# Replacements in a minibinder against an HTH arsR-type domain-containing protein

The target is an HTH arsR-type domain-containing protein.

Target sequence: MNAMDVALICKALGDANRLEIVQMLSDGEKCGCKLLERFEITQPTLSHHMKILVGCGLVNDRKEGKWHHYSLNCETLMNYKHFIESLTCLGCGDGDCCK

Starting binder sequence: GEVIIFKSWDELDDFFEDNIDYEKMEGLSANEGEIIFLEQLVKLMEDRDLVEIRMYDEDGESYRITKEEAEKMIAELKAQ

This is the structural model for those sequences.
Amino acid sequence: MNAMDVALICKALGDANRLEIVQMLSDGEKCGCKLLERFEITQPTLSHHMKILVGCGLVNDRKEGKWHHYSLNCETLMNYKHFIESLTCLGCGDGDCCK
Amino acid sequence: GEVIIFKSWDELDDFFEDNIDYEKMEGLSANEGEIIFLEQLVKLMEDRDLVEIRMYDEDGESYRITKEEAEKMIAELKAQ
């Protein structure tokens, strides 16, 4: 996973609502209706957020007729986490640079 | 005023993607973002002399919002 791919994911996660959606999907696939119930938002707002999350590859969209079922793409999430984990700074390993 | 009717969620979503500036909603709470969405929707409806947007699919299920409903929702969200 290169820096361009990661930048797209970071941009997608740069919104608190999309972060919460990703958190909700961490325990399994959910329908769009379930996401709507949780956020008190309208369908167009949800559709916009999901388009971004699907477009960056972090979320899979499984269409079943007119219904959308969303799940996390585990490979994309794992690769993103590995890239972020590879970012380090001098001295931060002992916690001094984070003070 | 006019009424716009769509026959699929895809058509409705494309309409909003073409007419709503979602960048203005980025980084905001769900409440604040929805206010901005609705304010843009009301302005769009005023500019085009629309009073209602509907979507009907083959099951008869629908999305429906009137300008009056959008205005009420804005007031309710701002009162929170």

All structures and binding outcomes here are computational predictions, and none has been measured.

## Y22N and G27S

Q: With the starting binder as the template, what do the loop replacements Y22N and G27S do?

A: They are predicted to be harmful. In the template, Tyr22 rests against target His48, and the Gly27 backbone hydrogen-bonds to target Asp15. The mutant cannot be placed reliably on the target. Losing the ring or glycine's flexibility could be responsible, and neither replacement is kept.

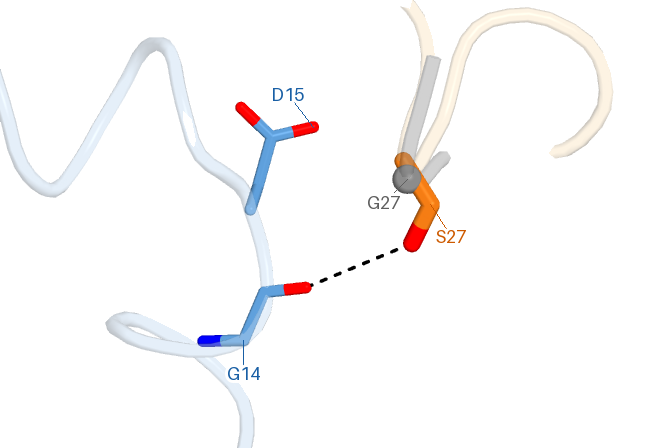
G27S beside target Gly14 and Asp15, with the old side chain gray, the new one orange and target residues blue. In every panel, a dashed line is a polar contact in that particular model; some don't hold up in repeat predictions, and the text doesn't count them.

## M25E and A30G

Q: How does the binder fare with M25E in the loop and A30G in helix 2?

A: Predicted binding is weaker, so the template stands. Binder Met25 only grazes target Asp15 and Thr45, as binder Ala30 does target Asn17, Phe39 and Ile41. The mutant's position is uncertain, but an acid near Asp15 might be repelled, and glycine might loosen the helix.

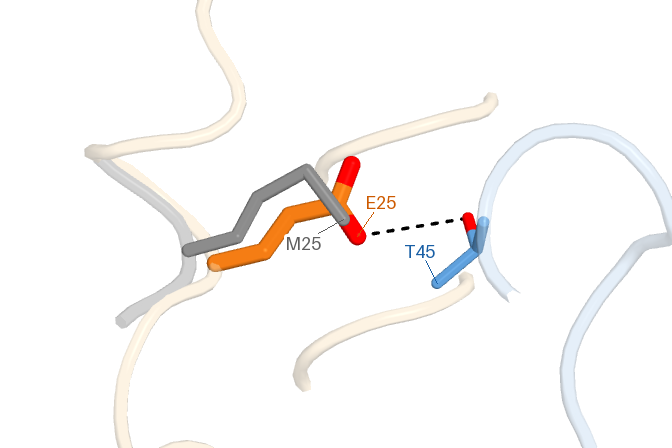
M25E with target Thr45.

## W9Q and F16Y

Q: What follows from W9Q and F16Y, both in helix 1?

A: The mutant comes out ahead in the prediction and becomes the template. Binder Trp9 lies against target Gln43, whereas Gln9 only brushes Gln43 and Ser47. Binder Tyr16 preserves phenylalanine's packing on target Pro44. Polar groups may suit this partly polar patch, but the contacts do not explain the gain.

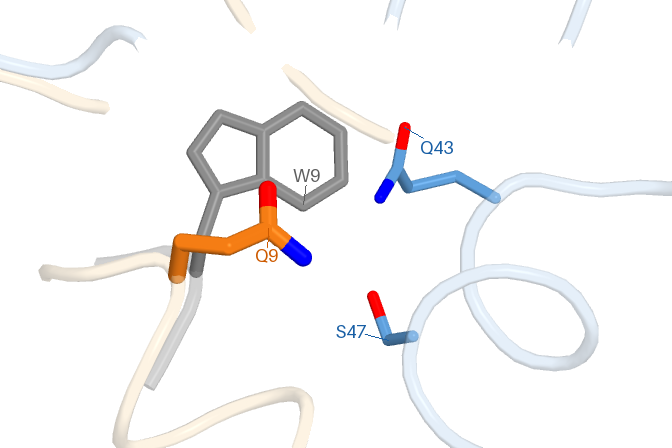
W9Q with target Gln43 and Ser47.

## E17A and E26R

Q: What happens when two acids are replaced, through E17A in helix 1 and E26R in the loop?

A: The result is a predicted loss, and both glutamates stay. Binder Ala17 gives up a hydrogen bond to target His48 and packing against Lys51. Binder Glu26, although near the like-charged target Asp15, forms a salt bridge with target Arg18 that arginine cannot. Elsewhere, a bridge to target Lys51 appears, but those to Lys63 and Lys66 vanish. Poorer charge pairing is a plausible cause.

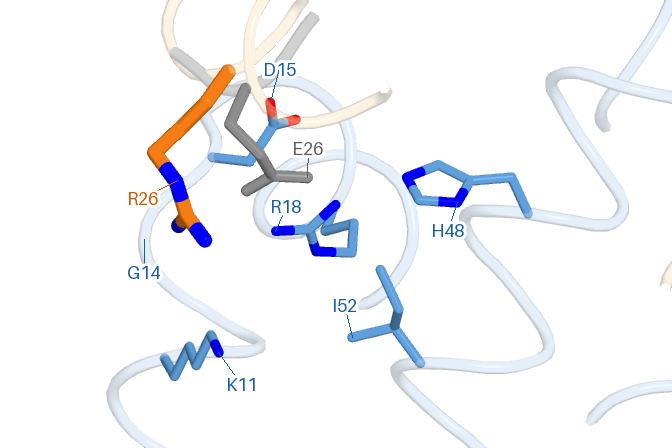
E26R among target residues including Asp15, Arg18 and His48.

## E23S and A30G

Q: Does pairing E23S in the loop with A30G in helix 2 help or hurt?

A: The pair is predicted to be harmful and is dropped. Binder position 23 has no lasting contact with the target either way. Binder Gly30 exchanges alanine's faint contacts with target Asn17 and Ile41 for a backbone hydrogen bond to Asn17. That does not account for a loss, though glycine's low helix propensity might.

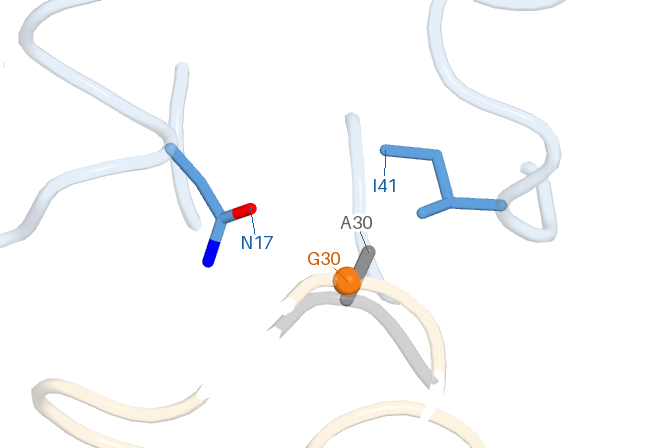
A30G with target Asn17 and Ile41.

## E17G and Y22T

Q: What is the effect of E17G in helix 1 together with Y22T in the loop?

A: Predicted binding is much weaker, leaving the template unchanged. Binder Gly17 loses glutamate's contacts with target His48 and Lys51. Binder Thr22 still packs against His48, and both it and binder Glu26 gain hydrogen bonds to that histidine. These bonds may be too little to offset a more flexible helix and a missing aromatic ring.

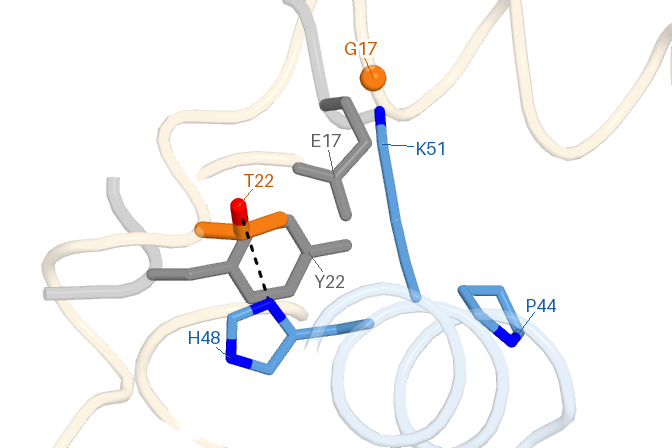
Y22T and E17G with target Pro44, His48 and Lys51.

## A30G, D59W and Y63I

Q: How do A30G in helix 2, D59W in a loop and Y63I in strand 3 fare together?

A: They come out behind in the prediction and are set aside. Binder Trp59 lies against target Gly65 and Lys66 but forfeits aspartate's salt bridge to Lys66. Binder Ile63 loses tyrosine's packing on target Pro44, and binder Gly30 makes no stable contact. Any of the three could contribute.

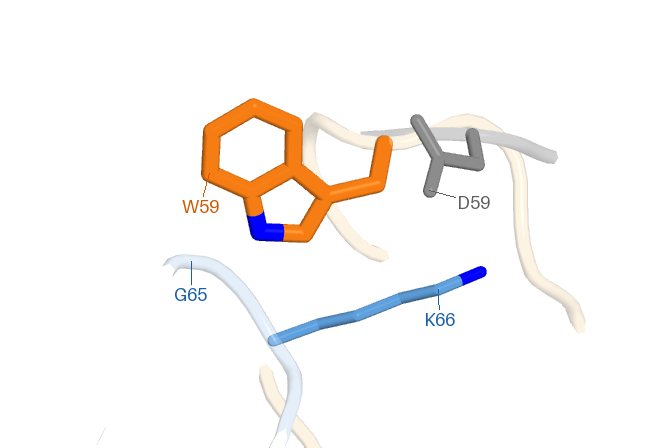
D59W with target Gly65 and Lys66.

## D13V and E26N

Q: What do D13V in helix 1 and E26N in the loop do to predicted binding?

A: They bring a large predicted loss, so the template holds. Its Asp13 hydrogen-bonds to target Ser47, and its Glu26 pairs with target Arg18. No dependable arrangement emerges for the mutant, so the explanation is an inference: valine's side chain cannot hydrogen-bond, and asparagine has no charge for a salt bridge.

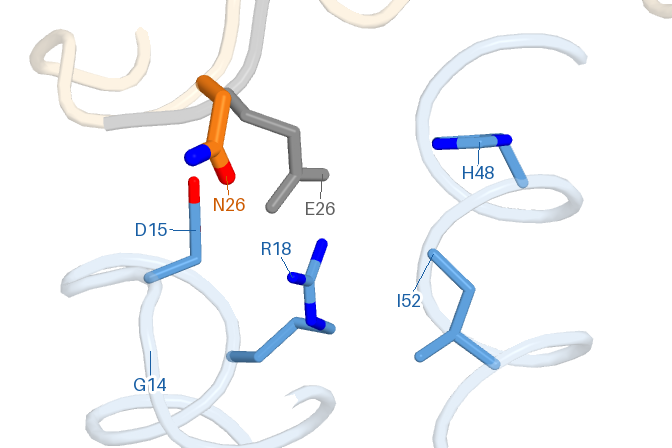
E26N among target residues including Asp15, Arg18 and His48.

## Y22T and S29F

Q: Where do the loop replacements Y22T and S29F leave the binder?

A: It falls far behind in the prediction, and neither is adopted. In the template, Tyr22 leans on target His48 and Ser29 skims target Asn17. How the mutant sits is unresolved. Phenylalanine may crowd the loop, while a second large loss involving Y22T suggests, without proving, that the tyrosine ring matters.

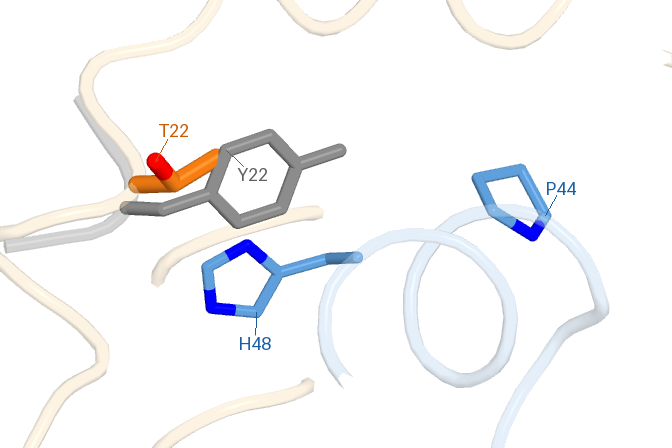
Y22T with target Pro44 and His48.

## A30K and D57W

Q: What comes of A30K in helix 2 combined with D57W in strand 2?

A: The combination is predicted to be helpful and enters the template. Where binder Ala30 scarcely reaches the target, Lys30 packs against target Phe39 and Ile41 and hydrogen-bonds to the Phe39 backbone. Lysine's long hydrocarbon stem and polar tip seem suited to this double role. Binder Trp57 trades aspartate's salt bridge with target Lys66 for packing on the same residue. Either replacement could supply the gain.

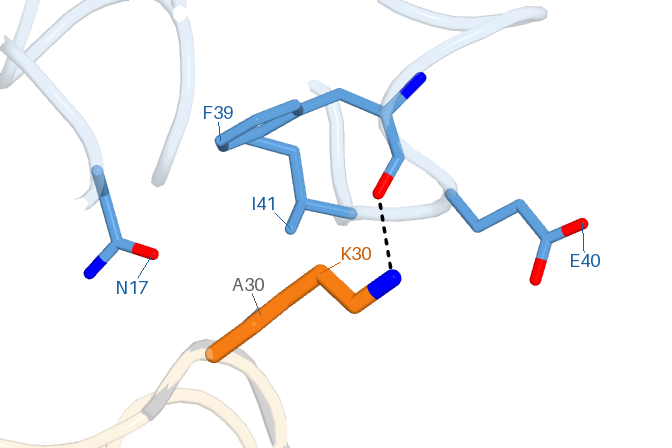
A30K with target Asn17, Phe39, Glu40 and Ile41.

## K30P and E34I

Q: How does the binder respond to K30P and E34I, both in helix 2?

A: Predicted binding weakens sharply, and the mutant is discarded. Binder Lys30 engages target Phe39 and Ile41, while binder Glu34 hydrogen-bonds to target Thr42 and Thr45. Pro30 and Ile34 pack against target Glu40 instead. The binder's loop also loses its bonds to target Asp15, Asn17 and Arg18. New contacts with target Pro44, Thr45 and Lys51 suggest a shifted binder, perhaps because its polar anchors are gone.

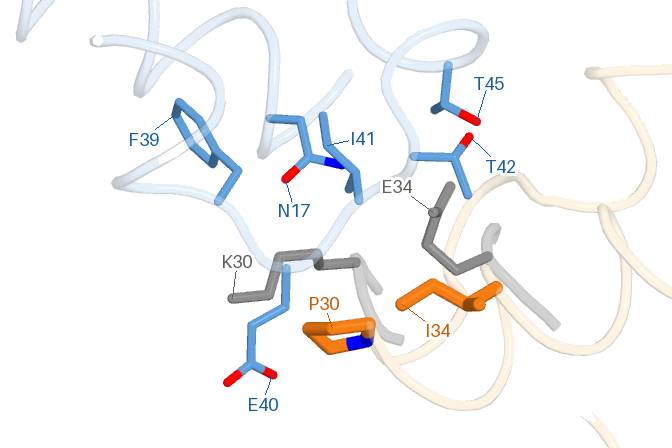
E34I and K30P among target residues including Phe39, Glu40, Thr42 and Thr45.

## Y22W and K30L

Q: What results from Y22W in the loop and K30L in helix 2?

A: A large predicted loss results, and the template stays. Binder Trp22 extends its packing from target His48 to Pro44 and Thr45. Binder Leu30 covers target Asn17, Phe39 and Ile41 but lacks lysine's hydrogen bond. Meanwhile, binder Glu17 loses its bond to His48, and binder Met25 and Glu34 stop packing on Thr45. The added hydrophobic contact may displace better interactions.

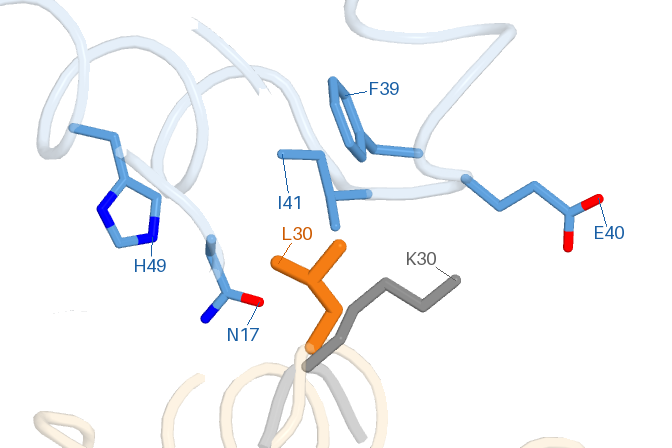
K30L among target residues including Asn17, Phe39 and Ile41.

## E2K, V51S and G60D

Q: What about E2K in strand 1, V51S in a loop and G60D in strand 3?

A: The three give a predicted gain and are carried forward. Binder positions 2 and 51 have no persistent target contact before or after, and the new Asp60 only just reaches target Lys66. Binder Trp57 adds packing on target Gly65, while binder Asp59 loses its packing and salt bridge with Lys66. These contacts offer no clear explanation.

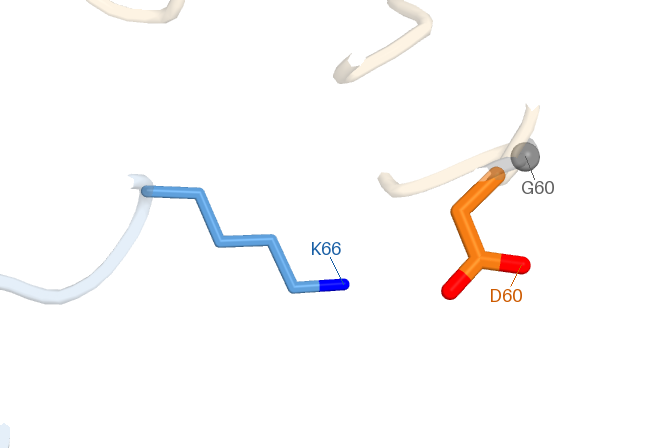
G60D with target Lys66.

## Q9R and E17D

Q: How do the helix 1 replacements Q9R and E17D compare with the template?

A: Predicted binding is stronger, and this mutant takes over as the template. Binder Gln9 hydrogen-bonds to target Gln43, whereas the longer Arg9 packs along target Gln43 and His68 and hydrogen-bonds to His68 and Tyr70. Binder Asp17 swaps glutamate's bond to target His48 and packing on Lys51 for a salt bridge with Lys51. Both the added reach and the charge pairing could help.

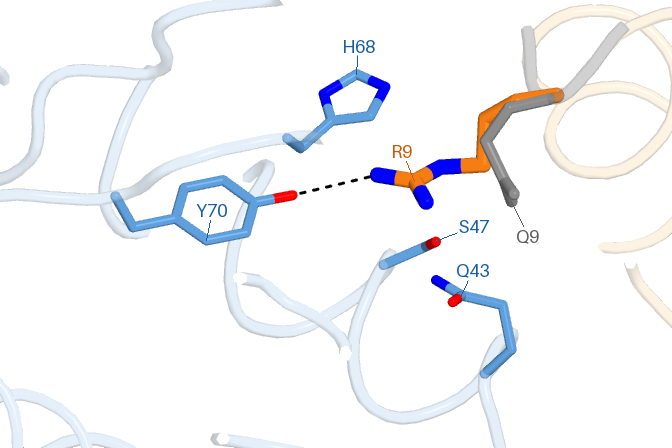
Q9R with target Gln43, Ser47, His68 and Tyr70.

## E26Q and E34K

Q: What happens with E26Q in the loop and E34K in helix 2?

A: They are predicted to be very harmful and are not retained. Binder Gln26 loses the salt bridge to target Arg18 and a hydrogen bond to His48. Binder Lys34 still touches target Thr42 but makes none of glutamate's hydrogen bonds to Thr42 and Thr45, probably because its side chain cannot accept them. New salt bridges to target Glu20 and Lys51 apparently fail to compensate.

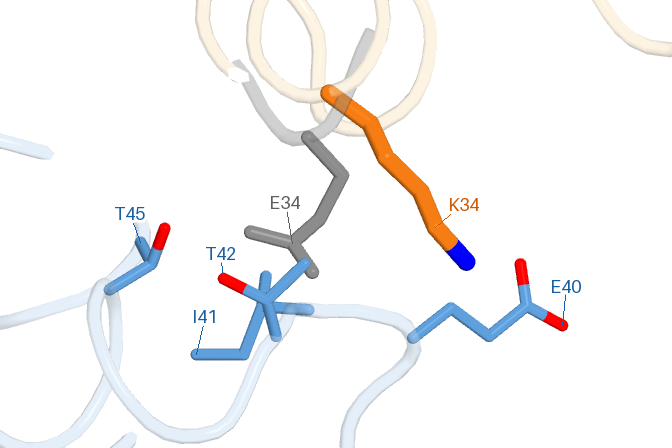
E34K with target Glu40, Ile41, Thr42 and Thr45.

## R9T and F37M

Q: Which way do R9T in helix 1 and F37M in helix 2 move the prediction?

A: The mutant comes out behind in the prediction, so the template remains. Binder Thr9 only grazes target Lys66 and His68, losing arginine's bonds to His68 and Tyr70. Binder Met37 keeps phenylalanine's contact with target Pro44 and adds Thr42. The shorter residue at position 9 seems the likelier cause, although its effect is not isolated.

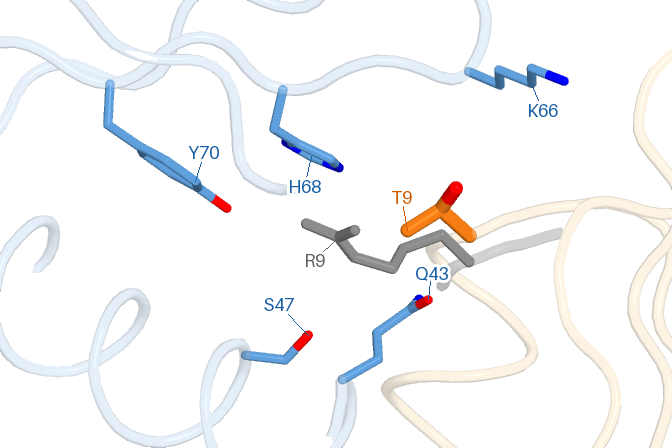
R9T among target residues including Gln43, Lys66, His68 and Tyr70.

## Y16R and Y63H

Q: What is the outcome of Y16R in helix 1 with Y63H in strand 3?

A: Predicted binding is far weaker, and both tyrosines stay. Binder Arg16 still meets target Pro44 and adds a hydrogen bond to Gln43. Binder His63, however, loses tyrosine's packing on both, and binder Trp57 no longer packs on target Gly65. Aromatic rings often stack well on proline, so thinning the cluster around Pro44 may be costly.

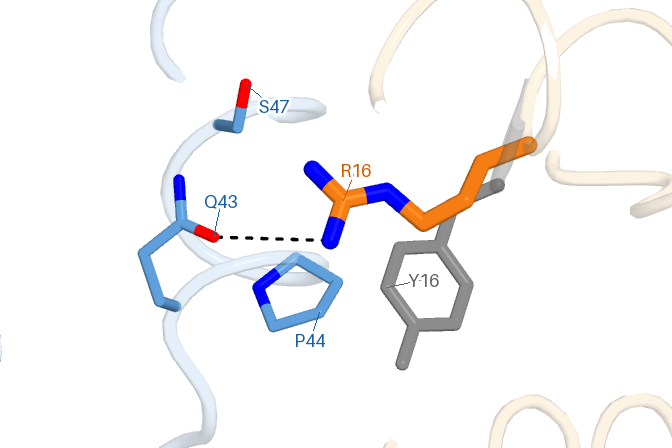
Y16R with target Gln43, Pro44 and Ser47.

## R9Q, E26L and K30V

Q: How does a mutant with R9Q in helix 1, E26L in the loop and K30V in helix 2 perform?

A: It shows a large predicted loss and does not replace the template. Binder Gln9 bonds to target Gln43 instead of His68 and Tyr70. Binder Leu26 cannot make glutamate's polar links to target Arg18 and His48. Binder Val30 keeps a backbone bond to target Asn17 and packs there, but loses Phe39 and Ile41. The cost may be spread across all three sites.

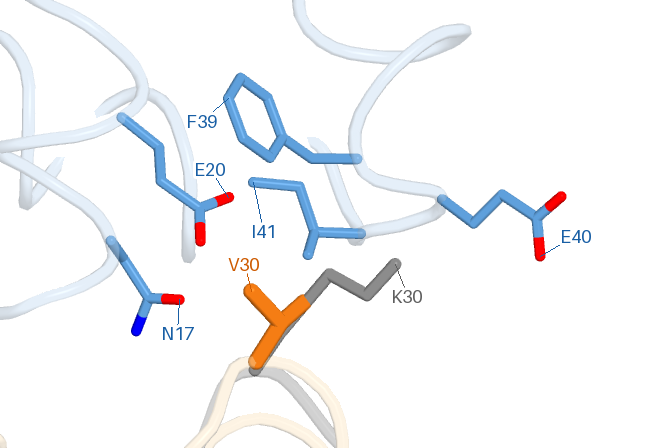
K30V among target residues including Asn17, Phe39 and Ile41.

## The final design and what the target favors

The best design carries E2K, W9R, F16Y, E17D, A30K, V51S, D57W and G60D. It comes out far ahead of the starting binder in the prediction, with a confidently modelled interface.

Final binder sequence: GKVIIFKSRDELDDFYDDNIDYEKMEGLSKNEGEIIFLEQLVKLMEDRDLSEIRMYWEDDESYRITKEEAEKMIAELKAQ

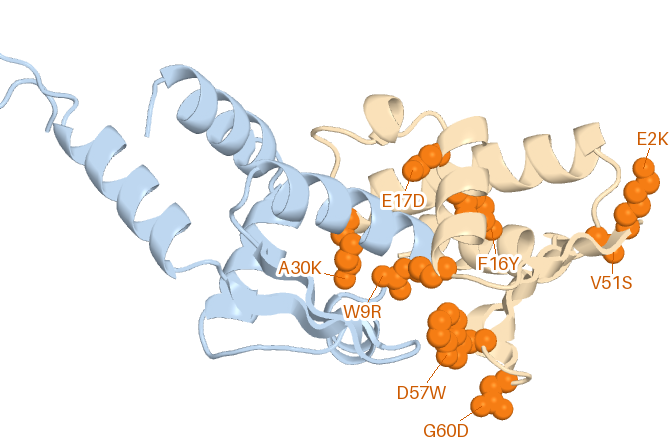
The whole final complex, with the target pale blue, the binder pale orange and side chains that differ from the start as orange spheres.

Because replacements always come in groups, preferences at single positions are inferences. The predictions favor aromatic rings at binder positions 16, 37 and 63 around target Pro44, and tyrosine at 22 against target His48. They also favor well-placed acids on the binder: Glu34 for target Thr42 and Thr45, Glu26 for target Arg18 and His48, Asp17 for target Lys51 and Asp13 for target Ser47.

Long side chains that both pack and donate hydrogen bonds appear to suit two sites, with binder Arg9 reaching target His68 and Tyr70, and binder Lys30 lying across target Phe39 and Ile41. Binder Trp57 covers target Gly65 and Lys66, while the backbone of binder Gly27 and Leu28 bonds to target Asp15 and Asn17.

The predictions disfavor mutants that remove the binder's acids at 26 or 34, put glycine or proline at the helical positions tried, or exchange Tyr22 or Tyr63. Extra hydrophobic contact also looks like a poor trade when it costs the hydrogen bonds to target Phe39 and His48.